# Shaping an antibody against a CRISPR-associated protein

A lysine on a helix of our target, a CRISPR-associated protein, meets both chains of the starting antibody Fv. Around it lie acidic helices, a strand and several loops. All structures and outcomes here are model predictions, and none is an experimental measurement.

Target sequence: MNRMILIFSHILTDIQIQDAKANLGVDEFIYLPKDLQEKWSLIPPDEKDITSITGEIKEWLEEVATRKDYILVQGDYGATYALVNFCRSRGFKAIYSTTSRRAREVKGEDGKIEITRVFEHVRYRDYY

Starting design: VH: QVHLQQSGAELLRPGTSVKMSCKASGYKFTGYDVGWTKQRPGHGLEWIGDIVPVKGRANYNEKFKGKATLTADKSSSTAYMQFSSLTSEDSAIYYCARGNINVISADYNHYWGQGTSVTVSS VL: DIILTQDELSNPVTSGESVSISCRSSKSYDRGSGGGSLNWFLQRPGQSPQLLIYLADKRASGVSDRFSGSGSGTDFTLEISRVKAEDVGVYYCQQERGTTLTFGGGTKLEIK

The predicted pose of the binder on its target:
């Protein structure tokens, strides 16, 4: 049974969980510890240097990850780039969730159908 | 089976400190955070803080910064909470619990210790 | 800081009835944002708390389907169908947000 470690700003949707289970054989999902999760989710846009934040996350990954694990990495562009390069250098399997834009019909309280736009998970894809 | 065994009841004088323990078994201690919660008689639950045993990182409720110190010993699978400068307001039951949203599986749940009763008498 | 407000139930509940317990947060819970959860706990008399619901609407392992959670943003509800004697106790909501956790004041359920 496989694990997915999430360097990710969101809780996985049911579709993302189902795909990981069915197509990647994942049965355990490991998010960042609370303090690192907050730092990853809230990287300040006015901060010039984020190496302390990415460094802490790299140290955590060294402690908990194995080369058998899938590492989902999505967030701030610069932080993502740094973490994907780190994963590559350690032989970790870095992946991301692809999405497509879909129109959804939602029944309102008055029974009327409304159209909304959502981004829905399609698959997990390797970083190269 | 996941089990959290807390240390026994404490009767203490104001101005002293106490260190209570929470021994974990039945799971990988370093894989989960340990949280601490206060419950005074007749009151609700109040979060004190939690500790990440892998790195020894602690997060505190602001009300308890400087009051509570959370530590963990990976070799004995034991989490500790120390309270300083005790007052009668610290008389409560203190729970440890394993449970955090950062590890989710089909059997996700929280597991609580039985509680440690602390009585501070003047 | 986050404040969670829970209303009191006005009267004891008749066994077999359904009951709704409310929780309102001073700070929005966004399930899509990282690291957060809206939890519900039951504390039976003399016992440690027990998790019922996490992520606002997901039942913890082993929890009866008589319990269901709902809500988004700042308003959340725990529904208990076919209330039984074993459901007596105090129900707490809790919000995990970033590194901060806050409990609601609790809602006592009694059966007449």
């Amino acid at each position: 049974m496989n694990r997915m470690i999430l360097i990710f700003s969101h809780i996985l949707t049911d579709i993302q969980i189902q795909d990981a289970k069915a197509n990647l054989g994942v049965d355990e999902f490991i998010y960042l510890p609370k303090d690192l999760q907050e730092k990853w989710s809230l990287i300040p846009p006015d901060e010039k240097d984020i190496t302390s934040i990415t460094g802490e996350i790299k140290e955590w990954l060294e402690e908990v990850a194995t080369r058998k694990d899938y590492i989902l990495v999505q967030g701030d562009y610069g932080a993502t780039y740094a973490l994907v390069n780190f994963c590559r250098s350690r032989g970790f399997k870095a992946i991301y969730s692809t999405t497509s834009r879909r129109a959804r019909e939602v029944k309102g309280e008055d029974g009327k159908i409304e159209i909304t736009r959502v981004f829905e998970h399609v698959r997990y894809r390797d970083y190269y | 089976q996941v089990h959290l065994q807390q240390s026994g009841a404490e009767l203490l004088r104001p101005g002293t400190s106490v260190k209570m323990s929470c021994k974990a078994s039945g799971y990988k201690f370093t894989g989960y955070d340990v949280g601490w919660t206060k419950q005074r008689p007749g009151h609700g639950l109040e979060w004190i803080g939690d500790i990440v045993p892998v790195k020894g990182r602690a997060n505190y409720n602001e009300k308890f910064k400087g009051k509570a110190t959370l530590t963990a010993d990976k070799s004995s699978s034991t989490a500790y909470m120390q309270f300083s400068s005790l007052t009668s307001e610290d008389s409560a039951i203190y729970y440890c619990a394993r449970g955090n949203i950062n590890v989710i599986s089909a059997d996700y749940n929280h597991y609580w210790g039985q509680g440690t009763s602390v009585t501070v008498s003047s | 800081d986050i404040i969670l407000t829970q209303d009191e139930l006005s009267n004891p509940v008749t066994s077999g009835e359904s009951v709704s317990i409310s929780c309102r947060s001073s700070k929005s819970y966004d399930r899509g944002s990282g690291g957060g959860s809206l939890n519900w706990f039951l504390q039976r008399p003399g016992q440690s708390p027990q998790l019922l619901i996490y992520l606002a609407d997901k039942r913890a392992s082993g929890v009866s389907d008589r319990f269901s959670g709902s809500g988004s943003g700042t308003d959340f509800t725990l529904e208990i169908s076919r209330v039984k004697a074993e459901d007596v106790g105090v129900y707490y909501c809790q919000q995990e947000r970033g590194t901060t956790l806050t409990f609601g004041g609790g809602t006592k359920l009694e059966i007449k």

Numbering runs sequentially along each chain, without an antibody numbering scheme. Heavy and light always denote the antibody's residues.

That lysine, target Lys34, forms a salt bridge with heavy Asp50 and rests against light Thr99. CDR-H3 makes backbone hydrogen bonds with target Phe29 and Tyr31, while CDR-L1 follows the loop at target Ser9 and His10. Each round starts from the working design, the best so far.

## Heavy glycine 31 to leucine, heavy alanine 106 to glutamate

If we keep only changes that improve predicted binding, does this pair qualify? It does, and it enters the working design.

Neither original residue holds a steady contact. In CDR-H1, heavy Leu31 now lies against target Ile30 and Val64, and in CDR-H3, heavy Glu106 forms a salt bridge with target Lys21. Hydrophobic packing and charge pairing could both contribute.

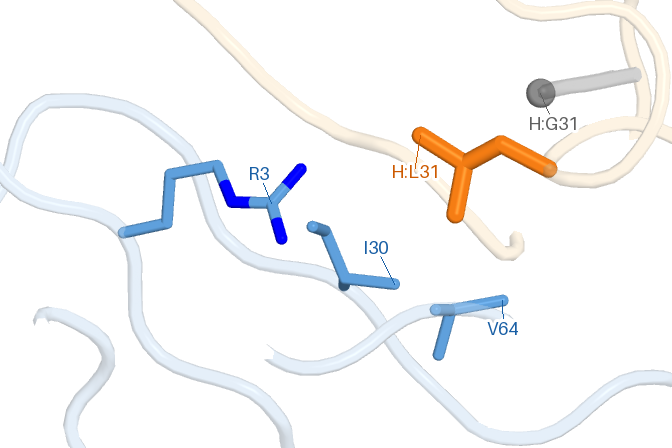
Heavy glycine 31 to leucine near target Arg3, Ile30 and Val64, with old side chains gray, new ones orange and target residues blue. These views use one predicted model apiece and draw its polar contacts as dashes; only those that persist from model to model count as bonds in the text.

## Heavy asparagine 100 to tryptophan, heavy glutamate 106 to arginine

Does this variant lose predicted affinity? Yes, so we set it aside.

In CDR-H3, heavy Trp100 leans on target Lys34, which the asparagine only brushes. Heavy Arg106 gives up the bridge to target Lys21 and merely grazes target Asp27. Reversing the charge beside a lysine is a plausible cost, though the tryptophan may share responsibility.

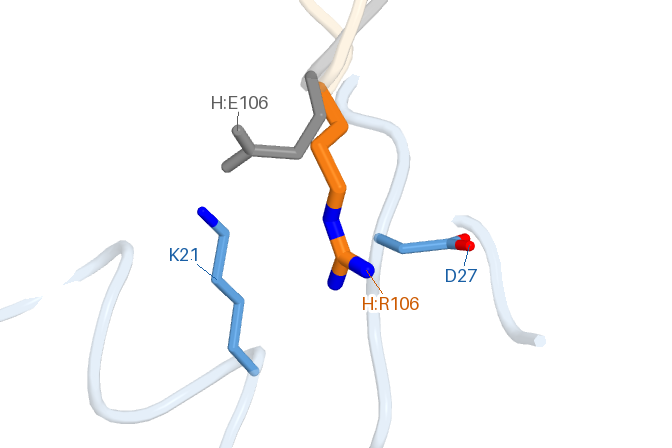
Heavy glutamate 106 to arginine near target Lys21 and Asp27.

## Heavy asparagine 100 to glutamine, heavy serine 105 to tyrosine

How does this variant fare against the working design? It is predicted to fare far worse.

Beforehand, heavy Asn100 skims target Lys34, and heavy Ser105 in CDR-H3 sits against target Glu28. The variant cannot be placed with confidence, so there are no new contacts to read. A ring may crowd the serine's spot, but that is conjecture.

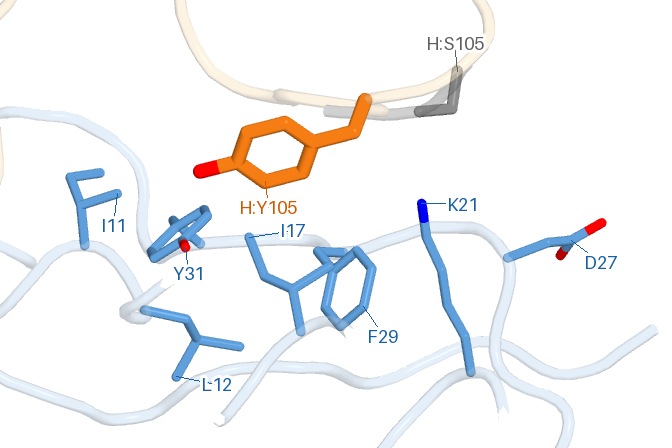
Heavy serine 105 to tyrosine, laid onto the earlier design's pose, near target Lys21, Asp27, Phe29 and Tyr31.

## Heavy leucine 31 to aspartate

Does aspartate earn a place by raising predicted binding? It doesn't; binding drops sharply.

Heavy Leu31 covers target Ile30 and Val64, whereas the aspartate variant finds no reliable binding position. This lone change suggests that the hydrophobic patch is a poor home for a short, charged group that prefers water.

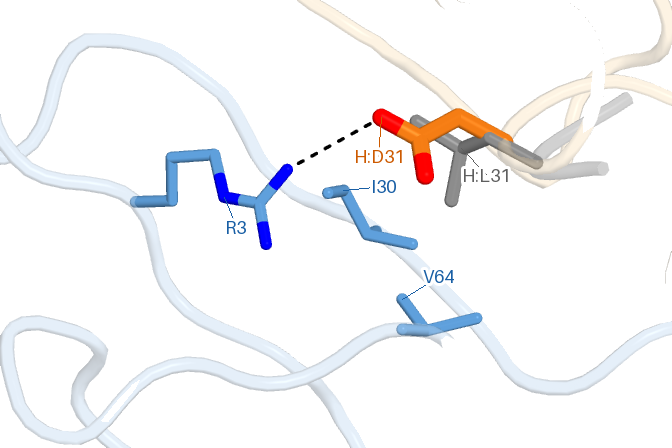
Heavy leucine 31 to aspartate near target Arg3, Ile30 and Val64.

## Heavy asparagine 102 to glutamine, light leucine 101 to threonine

Is modelled affinity lost here? No, it rises, and both changes carry forward.

Heavy Gln102 in CDR-H3 keeps the asparagine's backbone pairing with target Tyr31 and, being one carbon longer, also reaches target Leu32 and Pro33. In CDR-L3, light Thr101 hydrogen-bonds to target Lys34, which the leucine only rests on. Light Arg31 also regains a salt bridge to target Asp14. We cannot divide the credit between the two changes.

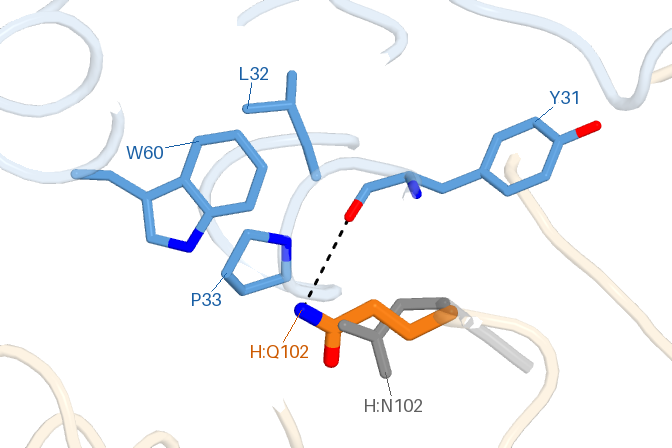
Heavy asparagine 102 to glutamine near target Tyr31, Leu32, Pro33 and Trp60.

## Heavy asparagine 100 to glutamate, heavy isoleucine 101 to tryptophan

How does this CDR-H3 pair compare? Its predicted binding is worse.

Heavy Asn100 now lies against target Lys34, but the glutamate holds no steady contact despite its complementary charge. Heavy Trp101 trades the isoleucine's contact with target Ile11 for target Tyr31, Lys34 and Gln37. Touching more residues may not make up for losing a good hydrophobic fit.

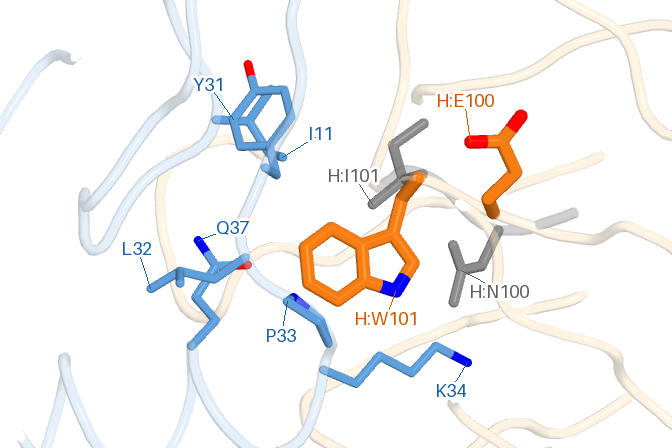
Heavy isoleucine 101 to tryptophan and asparagine 100 to glutamate near target Ile11, Tyr31, Lys34 and Gln37.

## Heavy valine 54 to phenylalanine

Does phenylalanine pass our test of better predicted binding? It passes by a wide margin and joins the working design.

In CDR-H2, heavy Val54 touches target Trp60 and Glu63. The ring keeps both and adds target Leu36 and Glu59, probably filling space between helices that valine leaves open. Nearby, heavy Thr30 gains a hydrogen bond to target Glu63, though a few contacts lapse, including that of heavy Leu31 with target Ile30.

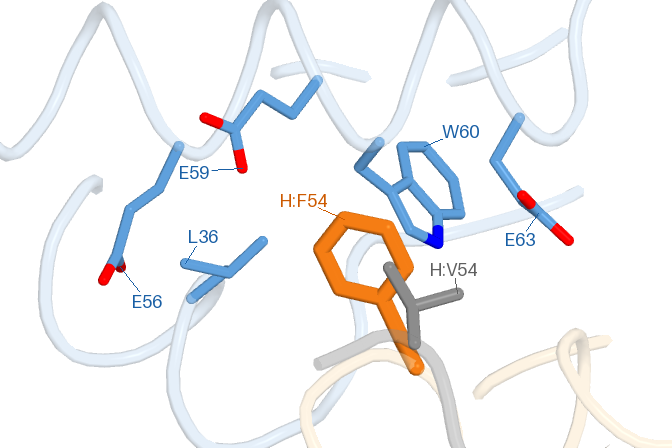
Heavy valine 54 to phenylalanine near target Leu36, Glu59, Trp60 and Glu63.

## Heavy leucine 31 to threonine, light serine 33 to arginine

Does computed affinity suffer? Yes, severely.

Heavy Leu31 now nestles against target Trp60 and Val64, which the shorter, more polar threonine scarcely reaches. Heavy Phe54 also loses target Leu36. In CDR-L1, light residue 33 only skims target Ser9, His10 and Ile11 as either serine or arginine, so suspicion falls on the threonine.

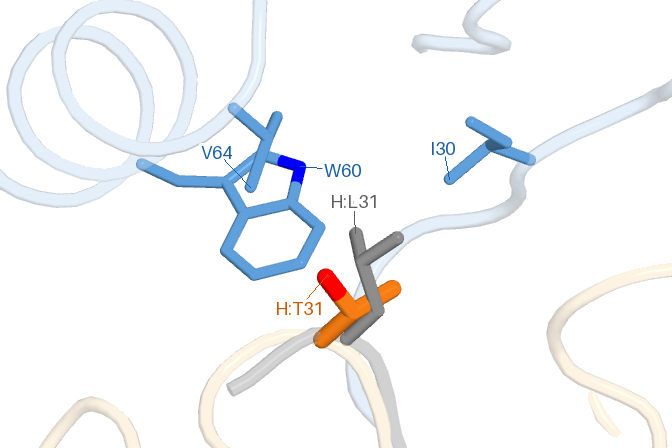
Heavy leucine 31 to threonine near target Ile30, Trp60 and Val64.

## Heavy tyrosine 108 to threonine, light glycine 35 to lysine

How do these two fare in the prediction? Worse than the working design.

Heavy residue 108 in CDR-H3 has no steady target contact either way. Light Gly35 in CDR-L1 grazes target Ile11 and Gln37, and the lysine loses even that. Light Gly32 drops its backbone bonds to target His10 and Ile11, and heavy Ile101 leaves target Ile11. Either change might disturb a loop's shape indirectly.

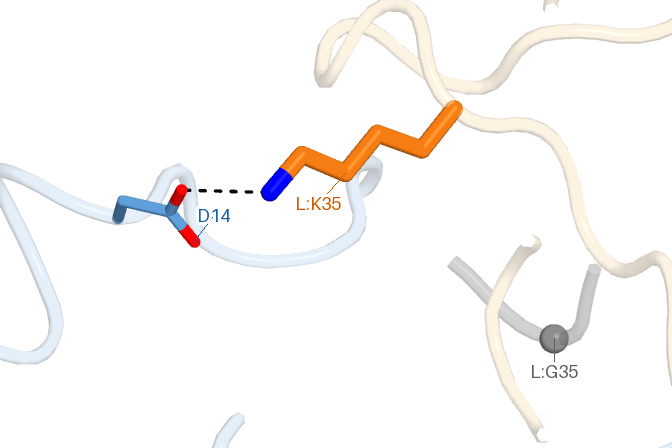
Light glycine 35 to lysine near target Asp14, with the old binder laid onto the new pose.

## Heavy glycine 99 to aspartate, heavy isoleucine 101 to threonine

Is this pair worth keeping for its predicted binding? No, binding falls steeply.

Heavy Asp99 forms a salt bridge with target Lys34, where the glycine has no steady partner. Heavy Thr101, however, lets go of target Ile11 and only brushes target Tyr31. Lost hydrophobic packing, or lost glycine flexibility in CDR-H3, may outweigh the new bridge.

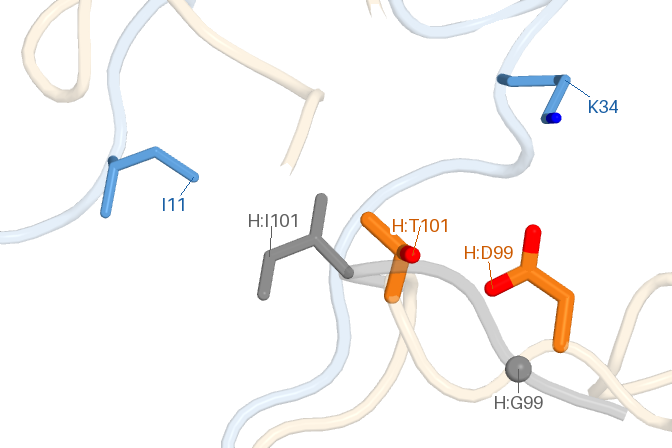
Heavy isoleucine 101 to threonine and glycine 99 to aspartate near target Ile11 and Lys34.

## Heavy lysine 55 to arginine, heavy serine 105 to leucine

Does predicted affinity decline? Yes, by a large amount.

The direct contacts don't explain it: heavy residue 55 in CDR-H2 still bridges to target Glu59, and heavy residue 105 still meets target Glu28. Elsewhere, heavy Phe54 loses target Leu36 and heavy Ile101 loses target Ile11, so the bulkier side chains may unsettle the wider fit.

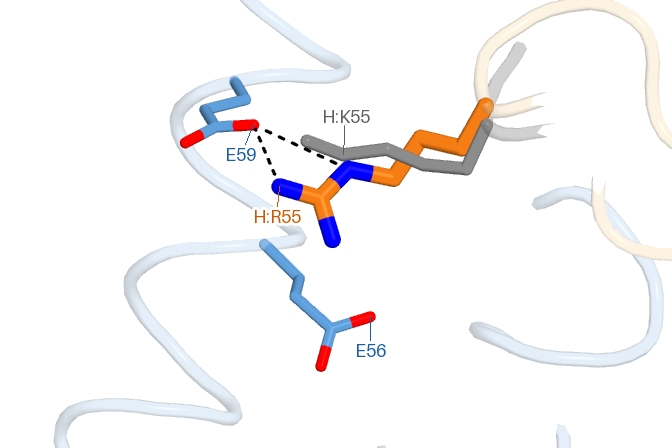
Heavy lysine 55 to arginine near target Glu56 and Glu59.

## Heavy arginine 57 to leucine

Where does this CDR-H2 variant stand? It is predicted to bind less well.

Heavy Arg57 bridges to target Asp35 and Glu56, though it sits near the like-charged target Lys39. Leucine simply rests on target Asp35. The two bridges appear to be worth more than the repulsion costs, and a new hydrogen bond from heavy Asn59 to target Asp35 does not make up the difference.

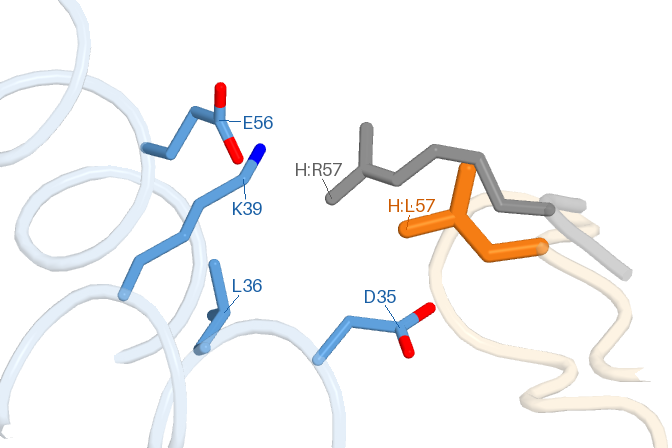
Heavy arginine 57 to leucine near target Asp35, Leu36, Lys39 and Glu56.

## Light serine 33 to arginine

On its own, does this change qualify as a predicted improvement? It doesn't; binding is about flat, and serine stays.

Light Arg33 extends the serine's faint contacts to target Glu38 and Leu42 without forming a salt bridge. Its neutrality strengthens the inference that heavy Thr31 drives the loss when the two appear together.

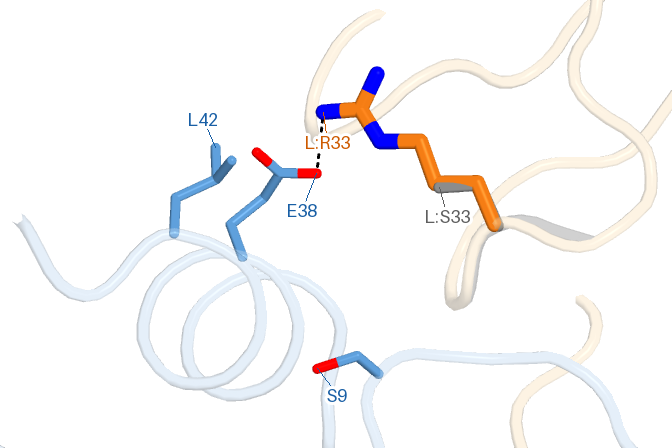
Light serine 33 to arginine near target Ser9, Glu38 and Leu42.

## Heavy leucine 31 to tyrosine, light threonine 99 to lysine

Does this variant give up modelled affinity? Yes, it does.

Heavy Tyr31 keeps target Val64 and hydrogen-bonds to target Arg3, but loses the leucine's contact with target Trp60. In CDR-L3, light Lys99 retains the threonine's contacts with target Lys34 and Glu38 and adds a salt bridge to the latter. Poorer packing or neighboring positive charges could offset these new bonds.

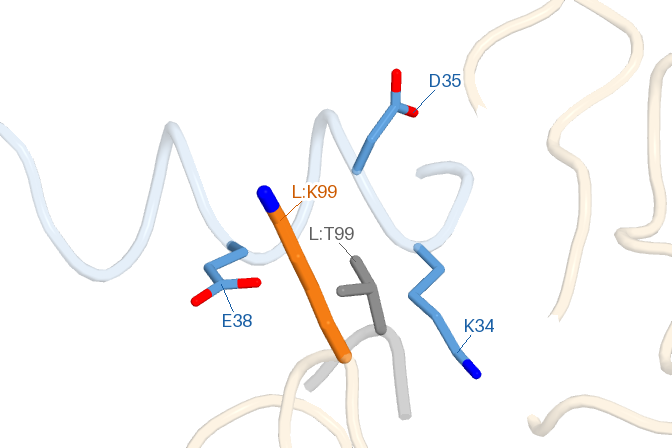
Light threonine 99 to lysine near target Lys34, Asp35 and Glu38.

## Heavy glutamine 102 to glutamate

How does glutamate fare here? Far worse, by prediction.

The backbone bond to target Tyr31 and the contact with target Pro33 both persist, although light Gly34 loses its backbone bond to target Ser9. These contacts hardly explain so large a drop. Since the two side chains have nearly the same shape, the likely cost is a partly buried charge without a partner.

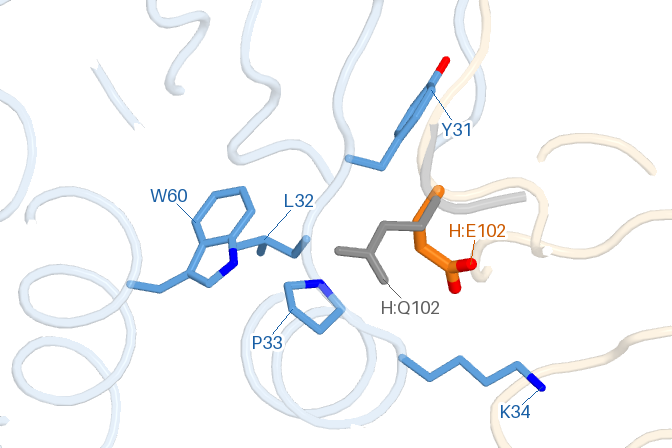
Heavy glutamine 102 to glutamate near target Tyr31, Pro33, Lys34 and Trp60.

## What this target wants

The best design carries heavy Leu31, Phe54, Gln102 and Glu106 with light Thr101. It is predicted to bind far better than the start, through a confidently modelled interface.

Final design: VH: QVHLQQSGAELLRPGTSVKMSCKASGYKFTLYDVGWTKQRPGHGLEWIGDIVPFKGRANYNEKFKGKATLTADKSSSTAYMQFSSLTSEDSAIYYCARGNIQVISEDYNHYWGQGTSVTVSS VL: DIILTQDELSNPVTSGESVSISCRSSKSYDRGSGGGSLNWFLQRPGQSPQLLIYLADKRASGVSDRFSGSGSGTDFTLEISRVKAEDVGVYYCQQERGTTTTFGGGTKLEIK

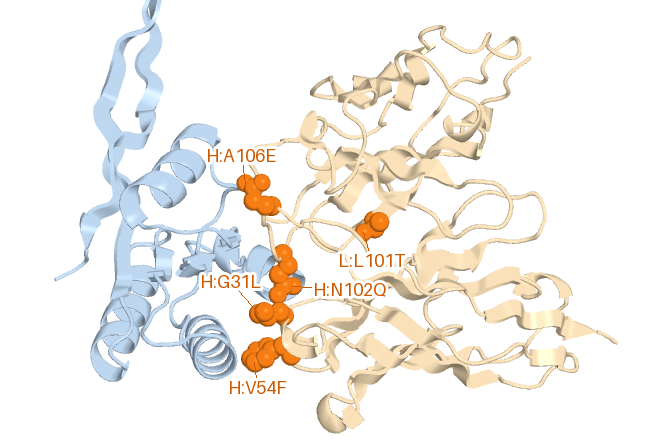
The whole final complex, with the target pale blue, the binder pale orange and side chains that differ from the start as orange spheres.

The predictions favor well-fitted hydrophobic side chains around target Trp60: an aromatic ring at heavy 54, the largest gain of any round, and leucine at heavy 31. Heavy Ile101 against target Ile11 also seems worth preserving, though it is never changed alone. CDR-H3 keeps its backbone pairing with target Phe29 and Tyr31, with a neutral amide favored at heavy 102, while glycine-rich CDR-L1 follows target Ser9 through Ile11.

The favored charges have partners. Heavy Asp50 meets target Lys34, heavy Lys55 meets target Glu59, heavy Arg57 meets target Asp35 and Glu56, heavy Glu106 meets target Lys21, and light Lys58 meets target Asp14.

The predictions argue against acids at heavy 31 or 102 and against leucine in place of heavy Arg57. More tentatively, since the evidence comes from paired changes, they discourage adding bulk at heavy 105 or replacing heavy Asn100. A new salt bridge is no assurance of better predicted binding when hydrophobic packing is lost alongside it.